Student: The target is the ferrous iron transporter FeoA-like domain-containing protein from Bacillota.

Target sequence: MEQTIKLSQGRIGNTYTVQKMELPINIEKRLEALGMTHGTSVLILNSKSRGVLIVKVRGTRFALGRNITENIQVGGTA

Starting antibody Fv, with heavy (HC) and light (LC) chains each numbered sequentially: VH: QVQLVQSGAEVKKPGASVKVSCKASGYTFTSHDIHWVRQAPGQGLEWMGWIEIKYELTNYAQKVQGRVTMTADTSTSTAYMDLRSLRSDDTAVYYCARWVEGIGLDVWGQGTTVTVSS VL: DIVMTQTPLSLSVTPGQPASISCKSSQSLVDSDGESLLYWYLQKPGQPPQLLIYEASNRFSGVPDRFSGSGSGTDFTLKISRVEAEDVGIYYCMQQNDLSYTFGQGTKVEIK

Co-folded model of the target and the binder:
């Protein structure tokens, strides 16, 4: 079984690979429009509070709330 | 000592824009977010948004989304809040405040009164 | 948006007596580490707000020990053990649960 963690557990400076999203369909569609799909690399740039992350995905920077980052499973590539 | 000093009072007509400045001193400007909070006469505090200075990333309150732009100039350690398409209910005192992770909004500017009237 | 509800909205207190302010959130404010992301601010007349309590129960630097915060999850309380004249103003709770922040309506504290 592949080891995954929640994106909310990721460390600043590390890059992770999106494995699974368990979010309402409208939220998933919005994330997909920002470039977050299965297999996409997510670099964690900073943390604003526990689980609230500033990330870089496909060259775009944006913030993700805890309700999102706790429901995205990622694998490590750091 | 940590200080946030805001620009002076503004009087505007509906439909105009206002840009309020917030000059920071006494700390590393890029290390902490700046929040903007407003207060209409006789009313409570209303959060407007934050700017993360290092990457200049923003998040705005739904009520002002599309009308507000928050920026920062690291060379002058100054944050800006630009509110467009002003309405009479935008009349308020606008505060900037520093967010310290694990602590909260620990230092506030003195406030900038913006009056929007016909 | 998380709604923050304060009670009472106005409080008139005899000097030296205790005061208690309630703040209730529409959703749990507990983060993944078990901390409640709830803050208390005081706005004295003619002044900007000032931080009193962070993460539900921690006094900010320089805040007198007559101020205490308690509660977890959705129900929070600010207590002033002995109200003094300098405590007059409007008290706000604030949540920091996600990317957006919300204040309660405020509680005005006056001296009788």
């Amino acid at each position: 079984m592949e080891q995954t963690i929640k994106l909310s557990q990721g460390r600043i400076g590390n890059t992770y690979t999106v494995q699974k999203m368990e979010l309402p369909i409208n939220i998933e569609k919005r994330l997909e429009a920002l470039g977050m799909t299965h297999g996409t690399s997510v670099l964690i740039l900073n943390s604003k509070s526990r689980g609230v992350l500033i990330v870089k995905v496909r060259g775009t920077r944006f913030a993700l709330g805890r309700n999102i980052t706790e429901n995205i499973q990622v694998g490590g590539t750091a | 000592q940590v200080q946030l000093v805001q620009s002076g009072a503004e009087v505007k007509k509906p439909g105009a824009s206002v840009k309020v400045s917030c000059k920071a001193s006494g700390y590393t400007f890029t290390s902490h977010d700046i929040h903007w909070v407003r207060q209409a006469p006789g009313q409570g505090l209303e959060w407007m948004g934050w700017i993360e200075i290092k990457y200049e990333l923003t998040n705005y309150a739904q009520k002002v989304q599309g009308r507000v732009t928050m920026t920062a100039d690291t060379s002058t350690s100054t944050a800006y809040m630009d509110l467009r398409s002003l309405r009479s209910d935008d009349t308020a005192v606008y505060y900037c405040a520093r967010w310290v992770e694990g602590i909260g909004l620990d230092v506030w500017g003195q406030g900038t009164t913006v009056t929007v009237s016909s | 948006d998380i709604v923050m509800t304060q009670t009472p909205l106005s409080l008139s207190v005899t000097p030296g007596q205790p005061a208690s302010i309630s703040c209730k959130s529409s959703q749990s404010l507990v983060d993944s580490d078990g901390e409640s992301l709830l803050y208390w601010y005081l706005q004295k007349p003619g002044q900007p707000p000032q931080l009193l309590i962070y993460e539900a129960s921690n006094r900010f630097s320089g805040v007198p020990d007559r101020f205490s915060g308690s509660g977890s999850g959705t129900d929070f309380t600010l207590k002033i053990s002995r109200v003094e004249a300098e405590d007059v103003g409007i008290y706000y709770c604030m949540q920091q649960n996600d990317l957006s922040y919300t204040f309660g309506q405020g509680t005005k504290v006056e001296i009788k």

Tutor: Every structure and binding effect we discuss is a computational prediction, not a measurement.

Student: What does HC Y55N + LC N97R do?

Tutor: It ranks worse than the start. HC Y55 rests against target L45 and R61, and LC N97 hydrogen-bonds to target R66. The variant has no reliable placement on the target, so what replaces those contacts is unknown.

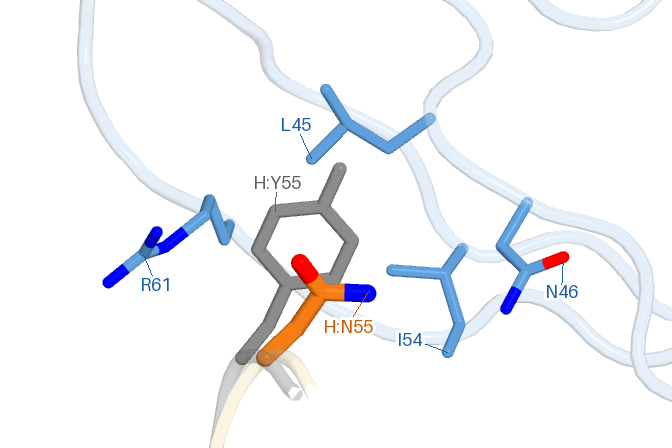
HC Y55N is overlaid on the earlier pose near target L45 and R61, with the old side chain gray, the new one orange and target residues blue. The close-ups each come from a single predicted structure, whose polar contacts are dashed; only those that persist from model to model count as bonds in the text.

Student: And HC D33K + LC V30Q?

Tutor: Predicted affinity is lower. In the start, HC D33 forms a salt bridge with target K48, and the LC V30 backbone hydrogen-bonds to target R66. The new pose is uncertain, but a lysine facing another lysine could turn attraction into repulsion.

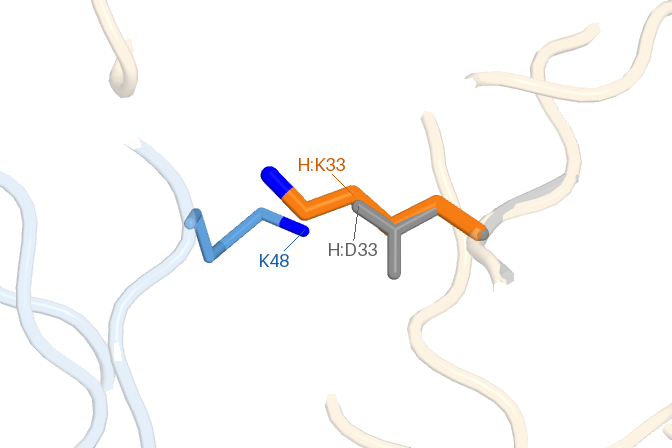
HC D33K is shown on the earlier pose beside target K48.

Student: How about LC L37E + LC Q96L?

Tutor: That design is less likely to bind, by the model. LC L37 only grazes target R66, while LC Q96 hydrogen-bonds to target S49. A leucine side chain cannot make that bond, which may matter, though no dependable structure confirms it.

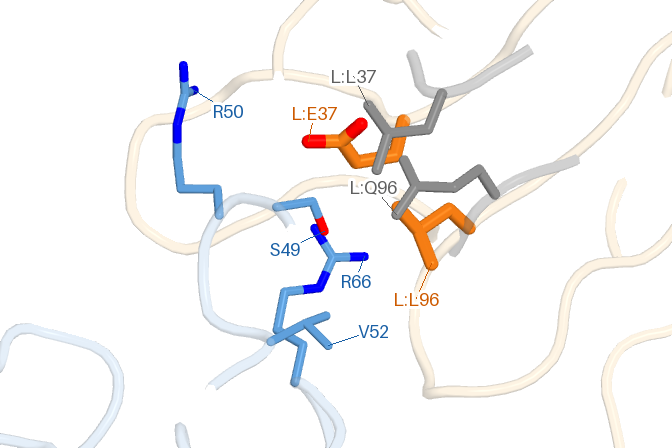
LC Q96L and LC L37E appear with target S49, R50, V52 and R66.

Student: What comes of LC V30E + LC D98Y?

Tutor: It is predicted to impair binding. Both original residues hydrogen-bond with target R66, LC V30 through its own backbone and LC D98 to the target's. A bulky tyrosine might disturb that arrangement, but the variant's geometry is unresolved.

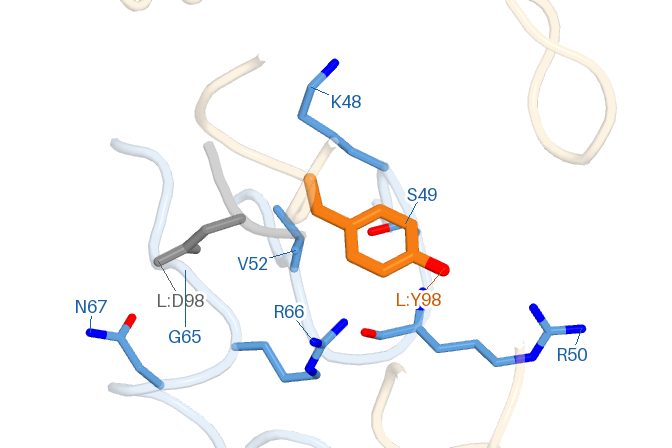
LC D98Y is laid onto the earlier pose near target G65, R66 and N67.

Student: The next step is HC E101Q + LC N97E.

Tutor: It ranks worse. HC E101 lies against target K48 and S49, so removing its charge may weaken attraction to the lysine. The LC N97 hydrogen bond to target R66 is also at stake, and with no trustworthy pose the cause stays open.

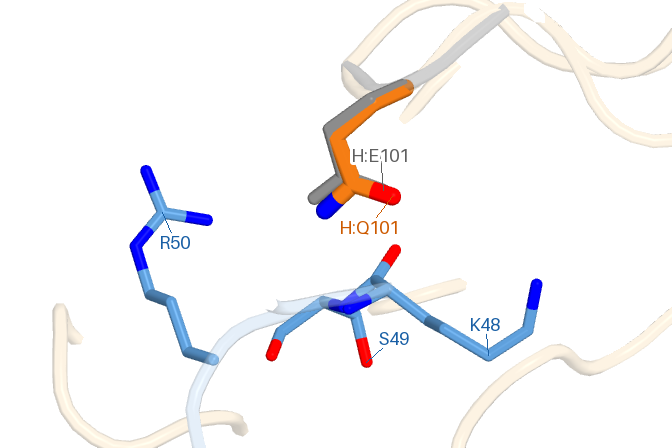
HC E101Q is overlaid on the earlier pose beside target K48, S49 and R50.

Student: What about HC D33S + LC S32T?

Tutor: Binding is less likely, by the model. LC S32 merely brushes target R50, R66 and E70, whereas HC D33 pairs with target K48. The new contacts are unclear, but losing that salt bridge could explain why both serine and lysine variants fall behind.

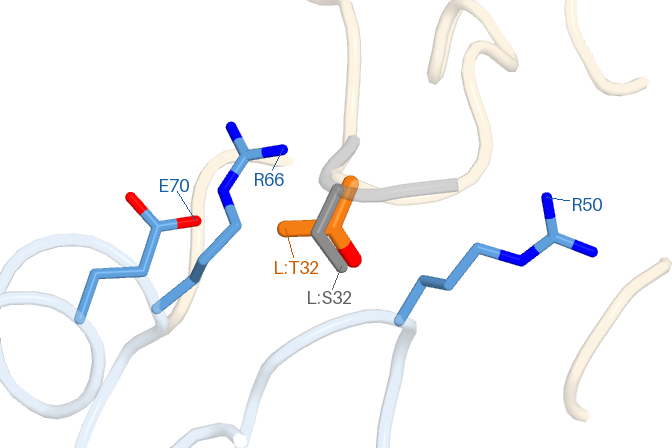
LC S32T is drawn with target R50, R66 and E70.

Student: And HC E52N + LC N97L?

Tutor: Predicted affinity is lower, and the variant cannot be placed with confidence. HC E52 makes only light contact with target N46 and I54. Leucine cannot reproduce the side-chain hydrogen bond from LC N97 to target R66, though either substitution could be responsible.

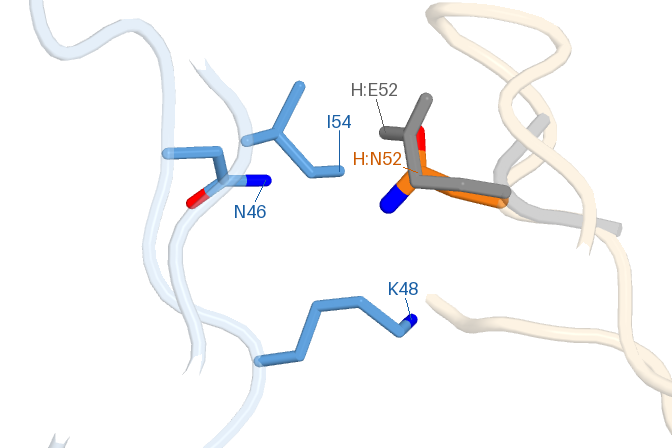
HC E52N is set on the earlier pose near target N46, K48 and I54.

Student: How does HC L57I + LC D31E fare?

Tutor: It ranks about the same, so the start stays. Like leucine, HC I57 sits against target I54, R61 and F62. LC E31 still touches target R50, but its salt bridge moves from there to R66. HC E52 gains a hydrogen bond to target N46 while LC N97 loses its bond to R66, so the changes may cancel.

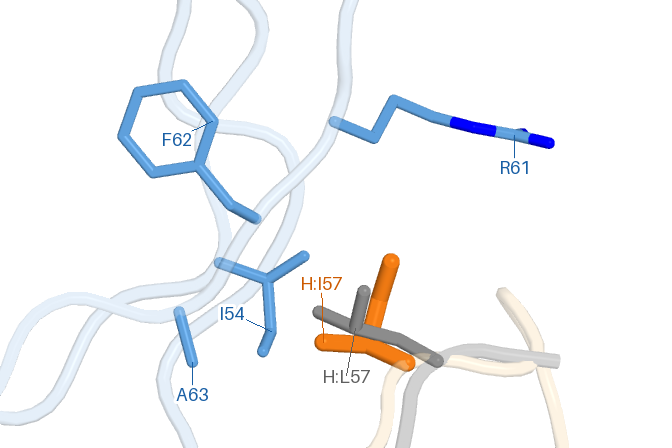
HC L57I appears among target I54, R61, F62 and A63.

Student: What happens with HC Y55W + LC D33E?

Tutor: The pair is predicted to impair binding. HC Y55 contacts target L45 and R61, and LC D33 forms a salt bridge with target R50. Both substitutions keep the general chemistry but add size, which might spoil the fit. The modelled complex is too uncertain to tell.

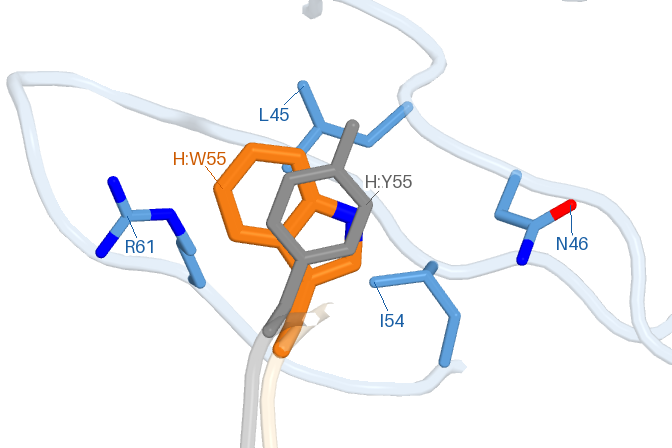
HC Y55W is shown with target L45, N46, I54 and R61.

Student: And LC E35V + LC Q96E?

Tutor: It ranks far better and becomes the best design so far. LC V35 lies against target R50, which the glutamate hardly reached. LC E96 keeps the hydrogen bond to target S49 and adds a salt bridge and a backbone hydrogen bond to target R66. Glutamate is shaped like glutamine, so it plausibly fits the same space while complementing the arginine's charge, but neither substitution is tested alone.

Elsewhere, HC D33 packs against target K48, HC H35 hydrogen-bonds to that lysine, and HC E52 bonds to target N46. Some packing is lost: HC W50 with target A63, LC D31 with target R50, and LC L99 with target L64.

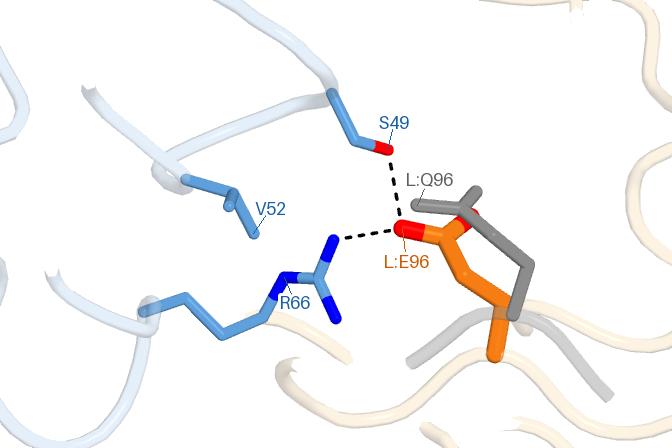
LC Q96E is drawn beside target S49, V52 and R66.

Student: On that design, what does HC L57V + HC E101N do?

Tutor: Predicted affinity is higher, and both substitutions carry forward. HC V57 keeps leucine's contacts with target I54, R61 and F62 and adds A63, while HC W50 picks up target I54 and A63. The smaller valine may let this patch close up. HC E101, by now hydrogen-bonded to target S47 and touching S47 through S49, gives way to an asparagine that touches target K48 and bonds to its backbone. Either change could contribute.

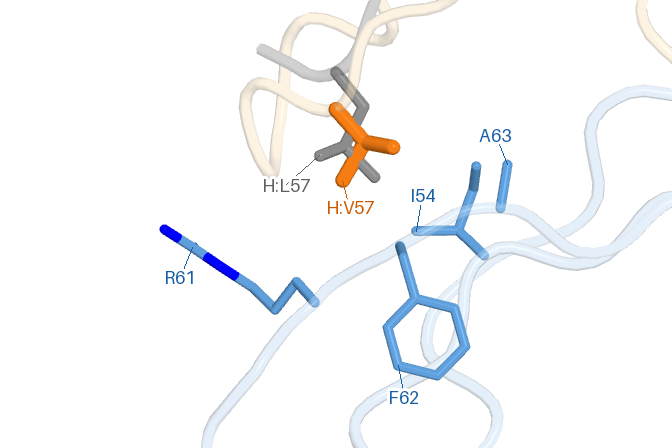
HC L57V is shown against target I54, R61, F62 and A63.

Student: What about HC W50Q + LC L99I?

Tutor: By the model, that variant is far less likely to bind, and it finds no convincing pose. HC W50 spans target K48, I54 and A63, and LC L99 covers target A63 and G65. Glutamine lacks tryptophan's broad ring and isoleucine branches differently from leucine, so packing probably suffers.

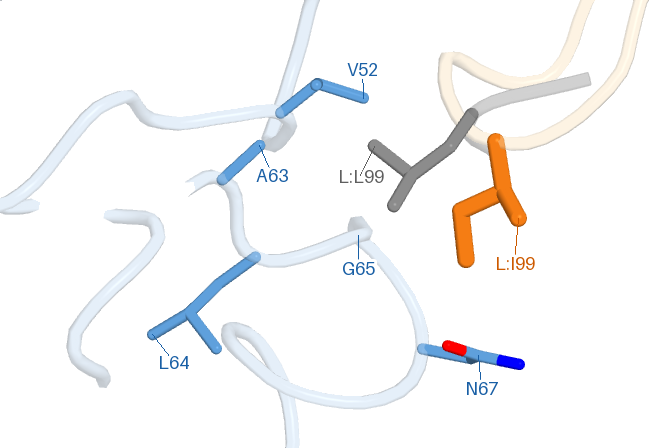
LC L99I is overlaid on the earlier pose near target A63, L64 and G65.

Student: This step applies HC Y55N + LC N97R again, now to the best design so far. How does it rank?

Tutor: It ranks better, and both are kept. HC Y55 touches target L45, N46 and R61, whereas the asparagine touches L45 and I54. LC N97 by now scarcely meets target R66. The arginine packs against it, bonds to it through the LC backbone and forms a salt bridge with target E70, which may offset having positive charges close together. LC L37 gains packing and LC E96 a backbone bond with target R66, while HC N101 loses its bond to target K48.

The same pair ranks worse on the starting design, so its effect evidently depends on the substitutions adopted since.

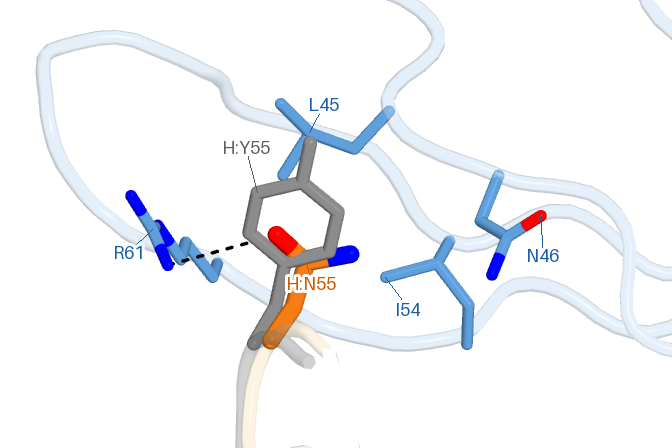
HC Y55N appears with target L45, N46, I54 and R61.

Student: And HC N55K + LC L99R?

Tutor: Predicted affinity is much lower. HC N55 rests on target L45 and I54, and LC L99 on target A63, L64 and G65. Long, positive side chains probably suit these largely nonpolar spots poorly, although their placement is uncertain.

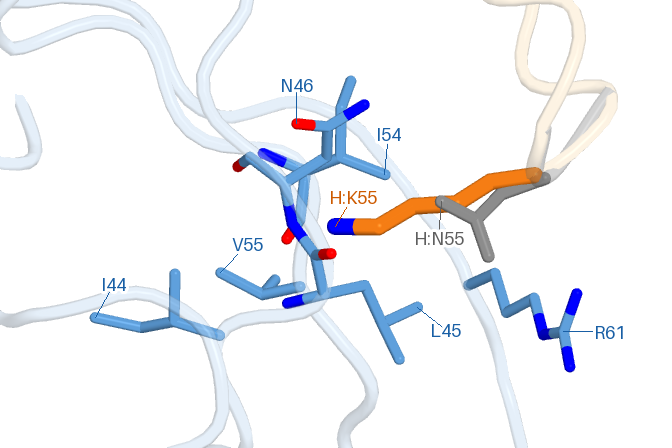
HC N55K is laid onto the earlier pose near target L45, I54 and R61.

Student: What does LC D98L + LC Y101F do?

Tutor: Predicted binding is essentially unchanged, and the pair is not kept. LC D98 now only skims target N67, and leucine makes no lasting contact. LC F101 lies against target K48 as tyrosine does, suggesting that the hydroxyl contributes little.

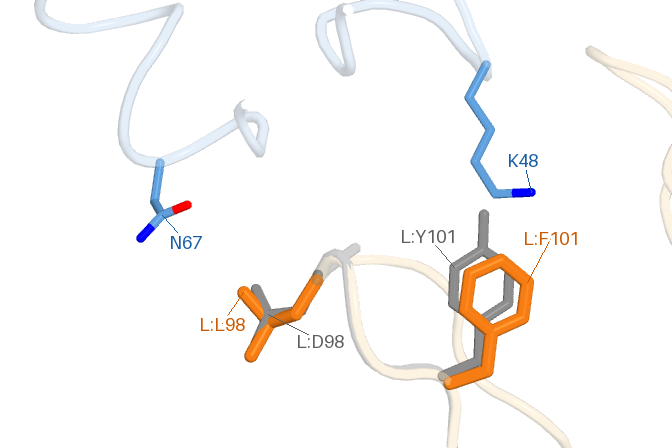
LC Y101F and LC D98L are drawn with target K48 and N67.

Student: How about HC N101Y + LC L37E?

Tutor: It ranks far worse, with no reliable pose. HC N101 fits against target K48 and S49, where tyrosine may be too large. LC L37 packs against target R66, and both variants carrying glutamate there fall behind, though each has another substitution too.

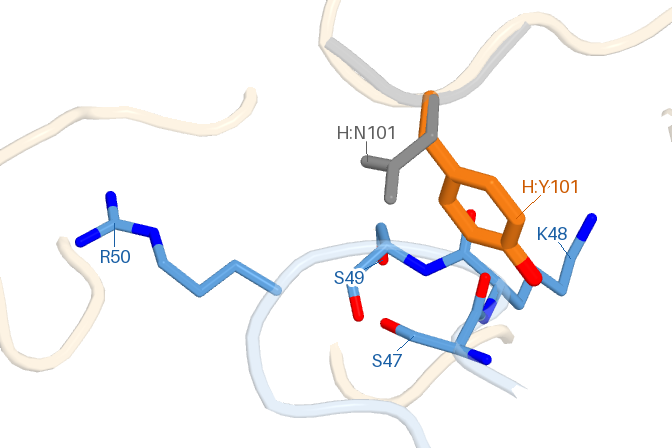
HC N101Y is set on the earlier pose beside target S47, K48, S49 and R50.

Student: Which design is best overall?

Tutor: The one carrying HC Y55N + HC L57V + HC E101N + LC E35V + LC Q96E + LC N97R. It ranks far better than the start, and its interface is predicted with moderate confidence.

Its sequence: VH: QVQLVQSGAEVKKPGASVKVSCKASGYTFTSHDIHWVRQAPGQGLEWMGWIEIKNEVTNYAQKVQGRVTMTADTSTSTAYMDLRSLRSDDTAVYYCARWVNGIGLDVWGQGTTVTVSS VL: DIVMTQTPLSLSVTPGQPASISCKSSQSLVDSDGVSLLYWYLQKPGQPPQLLIYEASNRFSGVPDRFSGSGSGTDFTLKISRVEAEDVGIYYCMQERDLSYTFGQGTKVEIK

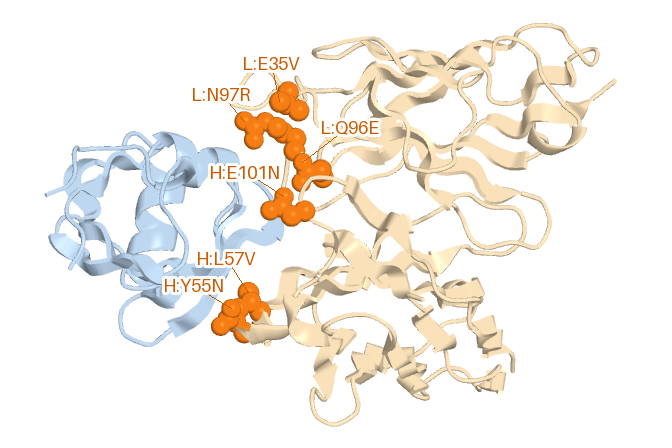
The whole final complex shows the target in pale blue and the binder in pale orange, with side chains that differ from the start as orange spheres.

Student: So what does this target want from a binder?

Tutor: The predictions favor acidic partners for its basic residues: HC D33 for target K48, LC D33 for target R50 and LC E96 for target R66. LC R97 supplies the opposite charge for target E70. Target K48 is also enclosed by the rings of HC W50 and LC Y101, where phenylalanine appears tolerated, with hydrogen bonds from HC H35 and, to its backbone, HC W99.

They also favor nonpolar packing by HC W50, HC V57 and LC L99 across target I54 and R61 through G65, and by LC L37 against target R66. Compact asparagines suit HC 55 and 101 in this setting, and HC E52 offers a hydrogen bond to target N46.

They argue against removing the HC D33 charge or the HC W50 ring, putting positive charges at HC 55 and LC 99, or placing bulk at HC 101 and an acid at LC 37. Because every step pairs substitutions, these preferences are inferences, and they can shift with the surrounding residues.